A binder for this site on the arginine repressor of Mobiluncus faces a mixed surface, where nonpolar leucine, proline and tryptophan side chains lie among charged arginines and glutamate. The chemical problem is to shield nonpolar surface from water without leaving buried polar groups short of partners.

Target sequence: MPENSVVQSKISRHSAISRLLADNVVRSQGVLQTLLENAGFSVTQATLSRDLEELAATKVRDENGSLRYVLGGARATTERLLQLPGTLERWCAPLLIQATQAMNQVVLRTPPATAGTLASVIDKENLDHVLGCLAGDNTILVICDSVESATELCDKLRGLAKR

Starting minibinder of 67 residues: RQAQGAELLAFYAEKPEISVEEGGDTMRRYRAASERARSPEERERIYEETRRELERRLREGLERARQ

Folding the sequences together gives this model.
């Protein structure tokens, strides 16, 4: 095992923290620091605390009432469709007025002349179960591969619109 | 003018240091105020105010990242 090549870049360290928090139940920074050291990252407690703040880590209660660290509300990979990409969320916040489901379709309303912008973002994200979308001036039609996937997408997008 | 709105949106969207919560809210307020504006001069004031707010949010976000 290469122990002499420890990469200390912030990006690499943040990726490791994200993976460790997703794969383990971590209840303290000390445990996280140990896990990071085993993964080849030597960090001070001050650096780790700053990393957790930058990653928006919080403590939440699990089913047993115990607190554990999670990143910004991130969920396991099984919630991928329910956890929209950060770029899409960023564009939806100002542009998504309303989302409405019709069968396997989701109709999105946007401010005038901005539907094309949001639709291009949706296309670039290559969302699972989305076959594609069309935009007019203030309306986007998103076509999903099933009624169930449209329901899930619509529910998630409605959550973004309430912000 | 549509170019001003698109400029503000791009500024916000391309600067991850501006939080989604604060920046998205700022952009929604800009849109609503701009639609209610009764003159080009009022619309210009709303644009300038919004740009200053986004610039302030960016500076705050950059400062947090440096610390």
């Amino acid at each position: 095992m290469p122990e002499n090549s420890v990469v200390q870049s912030k990006i690499s360290r943040h990726s490791a923290i994200s993976r460790l928090l997703a794969d383990n139940v971590v209840r303290s920074q000390g445990v996280l620091q140990t896990l990071l050291e085993n993964a080849g990252f030597s960090v001070t407690q001050a650096t780790l605390s700053r990393d957790l703040e930058e990653l928006a880590a919080t403590k939440v209660r699990d089913e047993n009432g115990s607190l554990r660290y999670v990143l910004g509300g991130a969920r396991a990979t099984t919630e991928r469709l329910l956890q929209l990409p950060g770029t899409l969320e960023r564009w939806c916040a100002p542009l998504l007025i309303q989302a409405t489901q019709a069968m396997n379709q989701v109709v999105l309303r946007t401010p005038p002349a901005t539907a094309g912008t949001l639709a291009s973002v949706i296309d670039k994200e290559n969302l699972d179960h989305v076959l594609g979308c069309l935009a007019g001036d203030n309306t986007i039609l998103v076509i999903c591969d099933s009624v169930e996937s449209a329901t899930e997408l619509c529910d998630k997008l409605r959550g973004l619109a309430k912000r | 003018r549509q170019a001003q709105g698109a400029e503000l949106l791009a500024f916000y969207a391309e600067k991850p240091e501006i939080s989604v919560e604060e920046g998205g809210d700022t952009m929604r307020r800009y849109r609503a105020a701009s639609e209610r504006a009764r003159s080009p001069e009022e619309r210009e004031r709303i644009y300038e105010e919004t740009r200053r707010e986004l610039e302030r949010r960016l500076r705050e976000g950059l400062e947090r990242a440096r610390q």

All structures and effects reported here were computed rather than measured, and real binding may differ. Each variant was made from the current lead, initially the starting design, and edits always refer to binder positions.

## Variant 1: V20E

Binder Val20, in helix 2, rested against target Glu89 and Arg90. V20E was predicted to weaken binding greatly. The variant could not be placed reliably on the target. A carboxylate here may have been repelled by target Glu89 or been costly to remove from water.

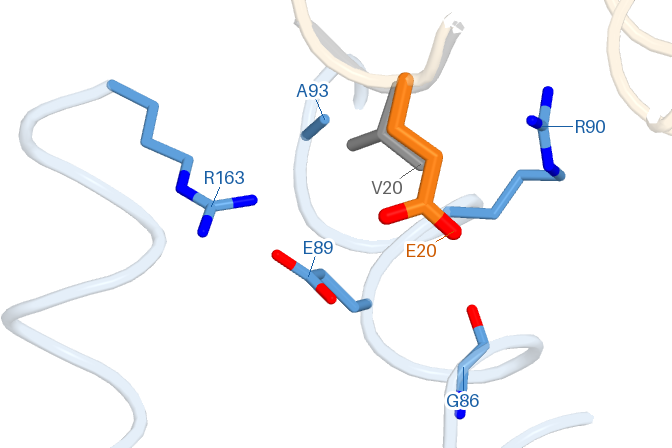
V20E near target Glu89 and Arg90, with the old side chain gray, the new one orange and target residues blue. Here and below, any dashes link polar atoms that lie close in one sampled model; the text counts only contacts that most of the models share.

## Variant 2: A13R

Binder Ala13, in helix 1, touched target Trp91. Once A13R was introduced, the modelled interaction weakened sharply, and no dependable binding geometry remained. A long, positive side chain probably suited neither the nonpolar surface there nor the neighboring target Arg90.

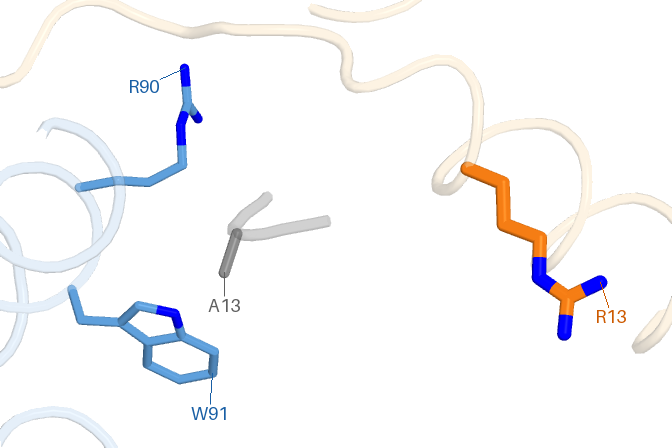
A13R beside target Arg90 and Trp91.

## Variant 3: A13R+R31A

This variant changed binder Ala13, next to target Trp91, and binder Arg31 in helix 2, which lay against target Pro111. Predicted affinity stood far below that of the current lead, with no trustworthy placement. Because A13R alone had been very damaging, the effect of shortening residue 31 could not be judged.

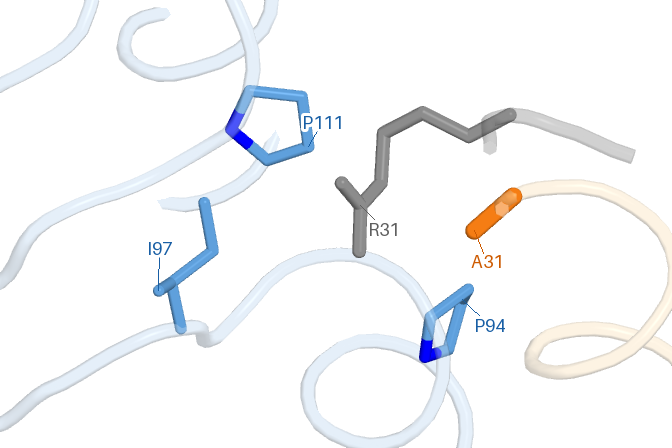
R31A near target Pro94, Ile97 and Pro111.

## Variant 4: A13M+V20W

Larger side chains replaced binder Ala13, on target Trp91, and binder Val20, on target Glu89 and Arg90. The variant was expected to bind much less avidly than the current lead. Its position was uncertain. The bulky indole may have crowded the target helix, although neither edit was tested alone.

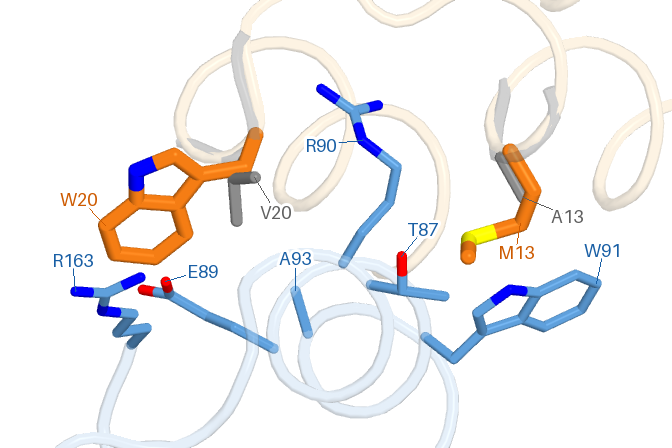
A13M+V20W near target Glu89, Arg90 and Trp91.

## Variant 5: A13L+E48L

Binder Ala13 contacted target Trp91, whereas binder Glu48, in helix 3, had no consistent target partner. A13L+E48L improved predicted binding, and both edits were carried forward.

Binder Leu13 met target Arg90 as well as Trp91, while the binder shifted and its Leu9 lost contact with that tryptophan. Leucine plausibly filled space left by alanine without adding arginine's charge. Binder Leu48 gained no stable contact, but an indirect contribution could not be excluded.

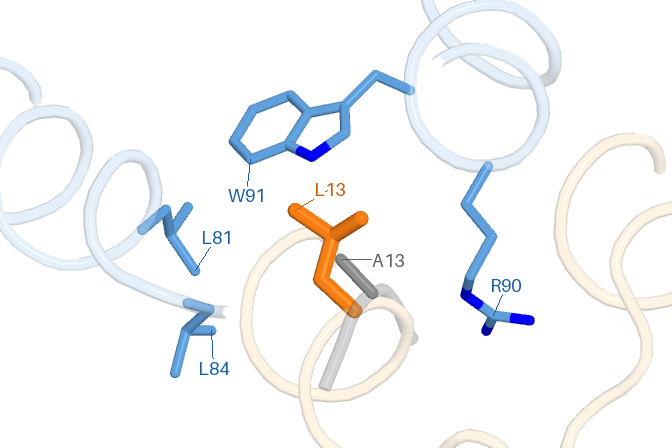
A13L among target Leu81, Leu84, Arg90 and Trp91.

## Variant 6: A6Y+V20Q

Binder Ala6, in helix 1, only grazed target Ala74, and binder Val20 sat against target Glu89 and Arg90. With A6Y+V20Q introduced, the computed interaction became far weaker and lacked a well-defined arrangement. Glutamine, like glutamate, may have been too polar or too long for position 20, though the added tyrosine could also have been responsible.

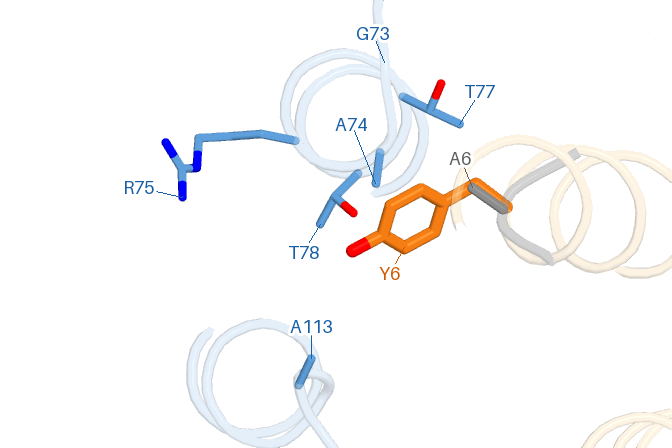
A6Y near target Ala74, Thr77 and Ala113.

## Variant 7: Y12Q+R31G

Binder Tyr12, in helix 1, lay against target Arg90 and Pro94 and hydrogen-bonded with that arginine through backbone groups on both chains. Binder Arg31 bonded to the backbone of target Pro94 and touched Pro111. Modelled affinity after Y12Q+R31G fell far below that of the current lead. No reliable complex emerged. Losing the aromatic ring probably cost packing, and glycine may also have loosened helix 2.

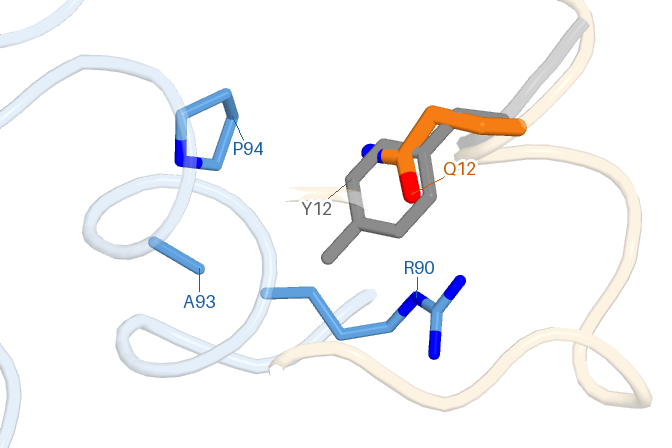
Y12Q beside target Arg90, Ala93 and Pro94.

## Variant 8: R1S

Arg1, at the binder's amino terminus, made no lasting contact with the target. The R1S variant was predicted to bind more avidly than the current lead and replaced it. The binder shifted, but its Ser1 had no regular partner either, so the contacts did not explain the gain.

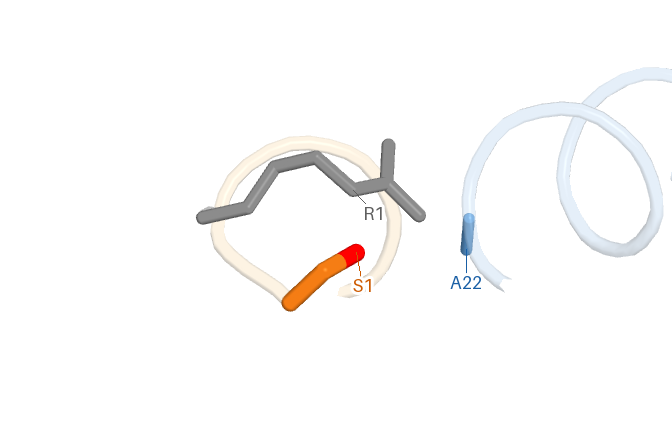
R1S shown with target Ala22.

## Variant 9: R28D+R31K

In helix 2, binder Arg28 hydrogen-bonded to the backbone of target Ala93 and touched Lys162, while binder Arg31 met target Pro111. R28D+R31K severely weakened predicted binding and left the binder's placement unresolved. Aspartate cannot donate a hydrogen bond to a backbone carbonyl as arginine does, a possible cause that was not separated from the lysine edit.

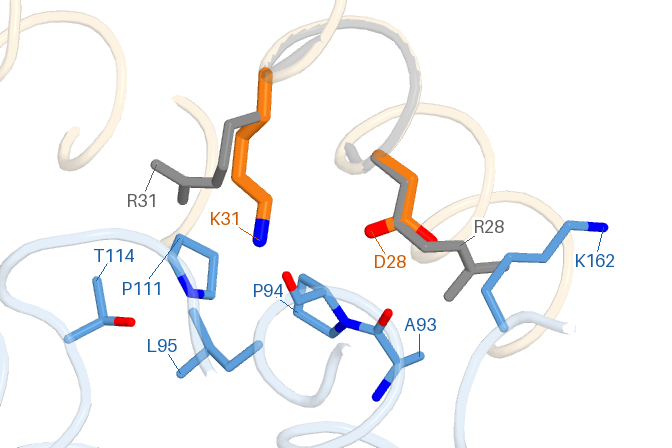
R28D+R31K near target Ala93, Pro111 and Lys162.

## Variant 10: E14N+R28W

Binder Glu14, in helix 1, formed a salt bridge with target Arg80 and touched Leu81; binder Arg28 engaged target Ala93 and Lys162. Once E14N+R28W was introduced, the modelled interaction weakened. In the shifted complex, binder Asn14 had no persistent contact and binder Trp28 leaned on target Arg163. That new packing apparently did not repay the loss of the salt bridge and backbone hydrogen bond.

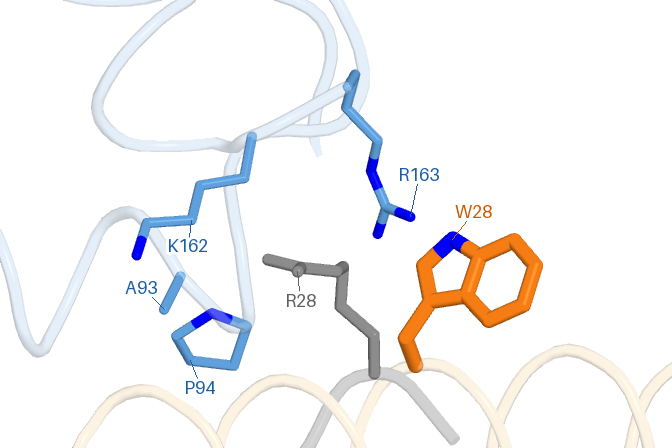
R28W near target Ala93, Lys162 and Arg163.

## Variant 11: E14P+R28K

These edits again replaced binder Glu14, paired with target Arg80, and binder Arg28, bonded to target Ala93. Computed affinity stood far below that of the current lead, without a credible bound arrangement. Proline removed the charge and may have distorted helix 1, while lysine may have lacked arginine's reach and hydrogen-bonding geometry.

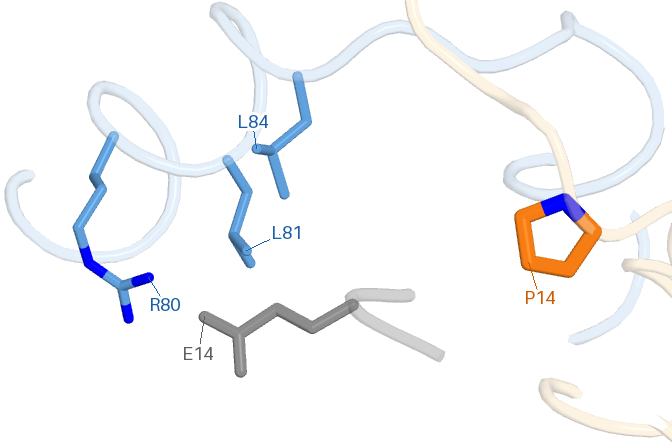
E14P near target Arg80, Leu81 and Leu84.

## Variant 12: A3V+E7S

Neither Ala3 nor Glu7, both in binder helix 1, consistently touched the target. The A3V+E7S variant was expected to bind far less avidly than the current lead. It could not be positioned with confidence, and the contacts offered no explanation. Both new residues favor helices less than those they replaced, so helix 1 may have become less stable.

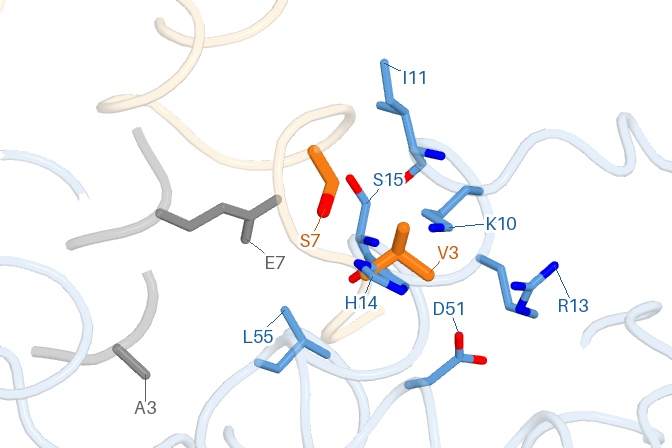
A3V+E7S shown with target Lys10, His14 and Asp51.

## Variant 13: L13Y

Binder Leu13 nestled among target Leu81, Arg90 and Trp91. L13Y greatly weakened binding in the prediction. Tyrosine touched the same residues, so no lost partner accounted for the result. Its rigid ring may have fitted poorly, or its hydroxyl may have been buried unfavorably.

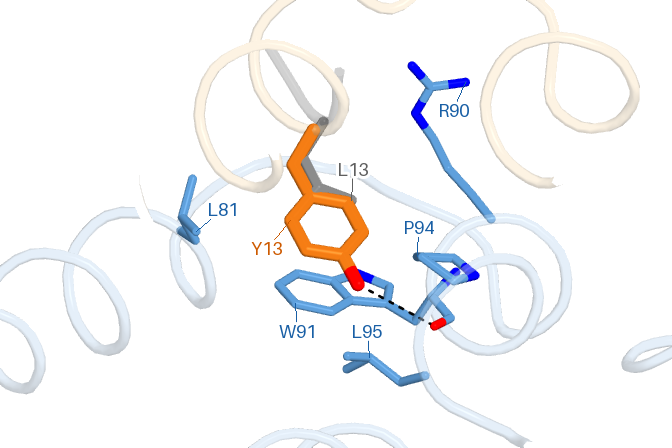
L13Y among target Leu81, Arg90 and Trp91.

## Variant 14: L9Y+Y12L

In helix 1, binder Leu9 covered target Pro94 and Leu95, and binder Tyr12 engaged target Arg90 and Pro94. With L9Y+Y12L in place, the predicted interaction weakened drastically, leaving no convincing complex. The swap preserved composition, which suggested that the location of the ring mattered more than overall hydrophobicity.

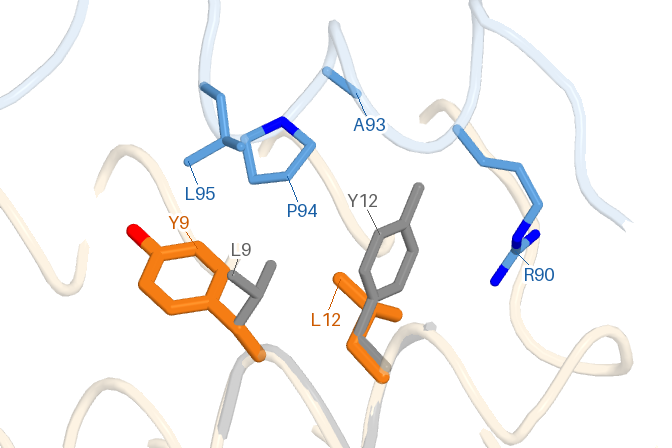
L9Y+Y12L near target Arg90, Pro94 and Leu95.

## Variant 15: M27I+R31Y

In helix 2, binder Met27 touched target Pro94 and binder Arg31 touched target Pro111. Predicted affinity after M27I+R31Y rose above that of the current lead, and both edits were retained.

Binder Ile27 stayed on target Pro94, while binder Tyr31 spanned target Leu95, Pro111 and Thr114. The binder also moved, bringing its Gln2 against target Ala113 and its Glu35 against target Pro112. An aromatic ring probably covered this uncharged, proline-containing loop better than arginine had, although isoleucine may have shared in the gain.

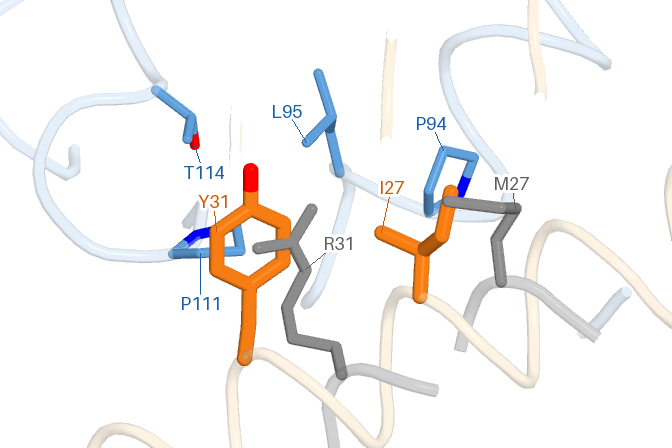
M27I+R31Y beside target Pro94, Leu95, Pro111 and Thr114.

## Variant 16: Y12L+E35D

Binder Tyr12 hydrogen-bonded with target Arg90 and lay against both it and Pro94; binder Glu35, in helix 2, reached target Pro112. The Y12L+E35D variant was expected to bind much less avidly than the current lead.

Binder Leu12 kept its backbone bond to target Arg90 and its contact with Pro94, but neither packed against the arginine nor bonded to that residue's backbone. Binder Ile18 also lost its backbone bond to target Arg90, and the shorter binder Asp35 had no stable contact. Although binder Arg28 now touched target Pro94, the looser hold on target Arg90 offered a plausible reason for the decline.

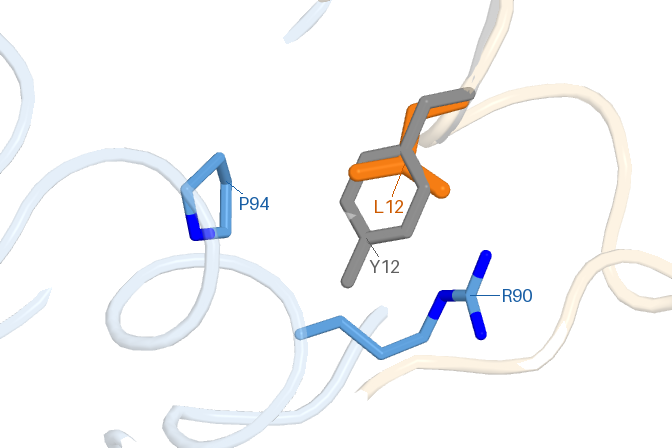
Y12L beside target Arg90 and Pro94.

## Variant 17: E7D+L58Y

Binder Glu7 in helix 1 and Leu58 in helix 3 both lacked regular target contacts. E7D+L58Y had essentially no effect on predicted binding and was not carried forward. Binder Asp7 touched target Val60, binder Gln2 met target Ala74 and bonded to its backbone, and binder Ala6 reached target Leu81. These additions apparently contributed little or were offset elsewhere.

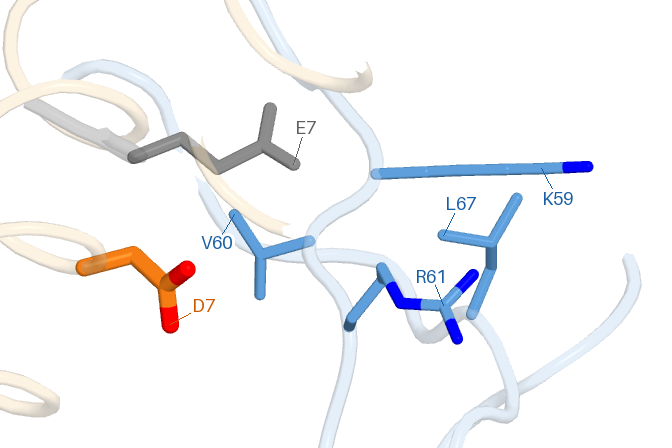
E7D near target Lys59, Val60 and Arg61.

## Variant 18: L13F+E21L

Binder Leu13 now rested on target Leu81 and Trp91, and binder Glu21, in helix 2, brushed target Arg163. Once L13F+E21L was introduced, the computed interaction weakened.

Binder Phe13 kept leucine's partners and added target Arg90, binder Leu21 made no sustained contact, and binder Arg51 came near the like-charged target Arg61. Together with L13Y, this suggested that rings fitted position 13 less well than leucine, though charge repulsion or the lost glutamate could also have contributed.

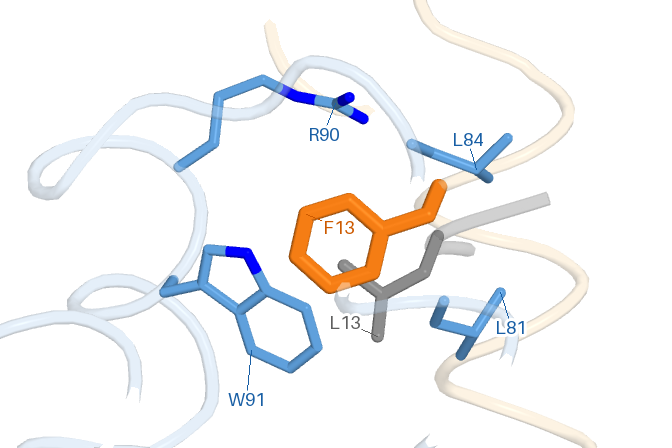
L13F among target Leu81, Leu84, Arg90 and Trp91.

## The best design and what the target favored

The best design overall was variant 15, carrying R1S+A13L+M27I+R31Y+E48L. It was predicted to bind far better than the starting design, with a confidently modelled interface.

Final sequence: SQAQGAELLAFYLEKPEISVEEGGDTIRRYYAASERARSPEERERIYLETRRELERRLREGLERARQ

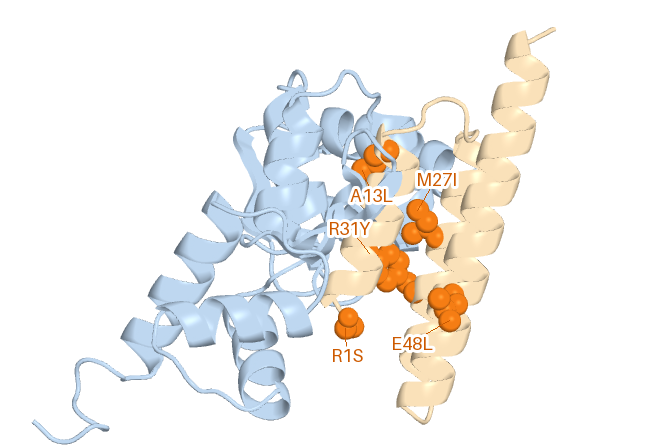
The final complex, with the target pale blue, the binder pale orange and side chains that differ from the start as orange spheres.

The predictions favored closely fitted nonpolar side chains at the center of the interface: binder Leu9 on target Pro94 and Leu95, binder Leu13 on target Leu81 and Trp91, and binder Ile27 on target Pro94. Compact, uncharged binder Val20 suited the surface of target Glu89 and Arg90. Tyrosine was favored at binder position 12, combining packing with hydrogen bonding at target Arg90, and at position 31, covering target Leu95, Pro111 and Thr114, although neither position was edited alone.

Polar contacts surrounded this center. The backbone of binder Lys15 and Ile18 held target Arg90, binder Glu14 paired with target Arg80, and binder Arg28 bonded to the backbone of target Ala93, Leu96 and Ala161. Paired edits supported keeping the acid at position 14 and the arginine at 28. The predictions most clearly disfavored arginine or tyrosine at binder position 13 and glutamate at 20, and more tentatively argued against bulky or polar residues at 20 and edits likely to destabilize the two contacting helices.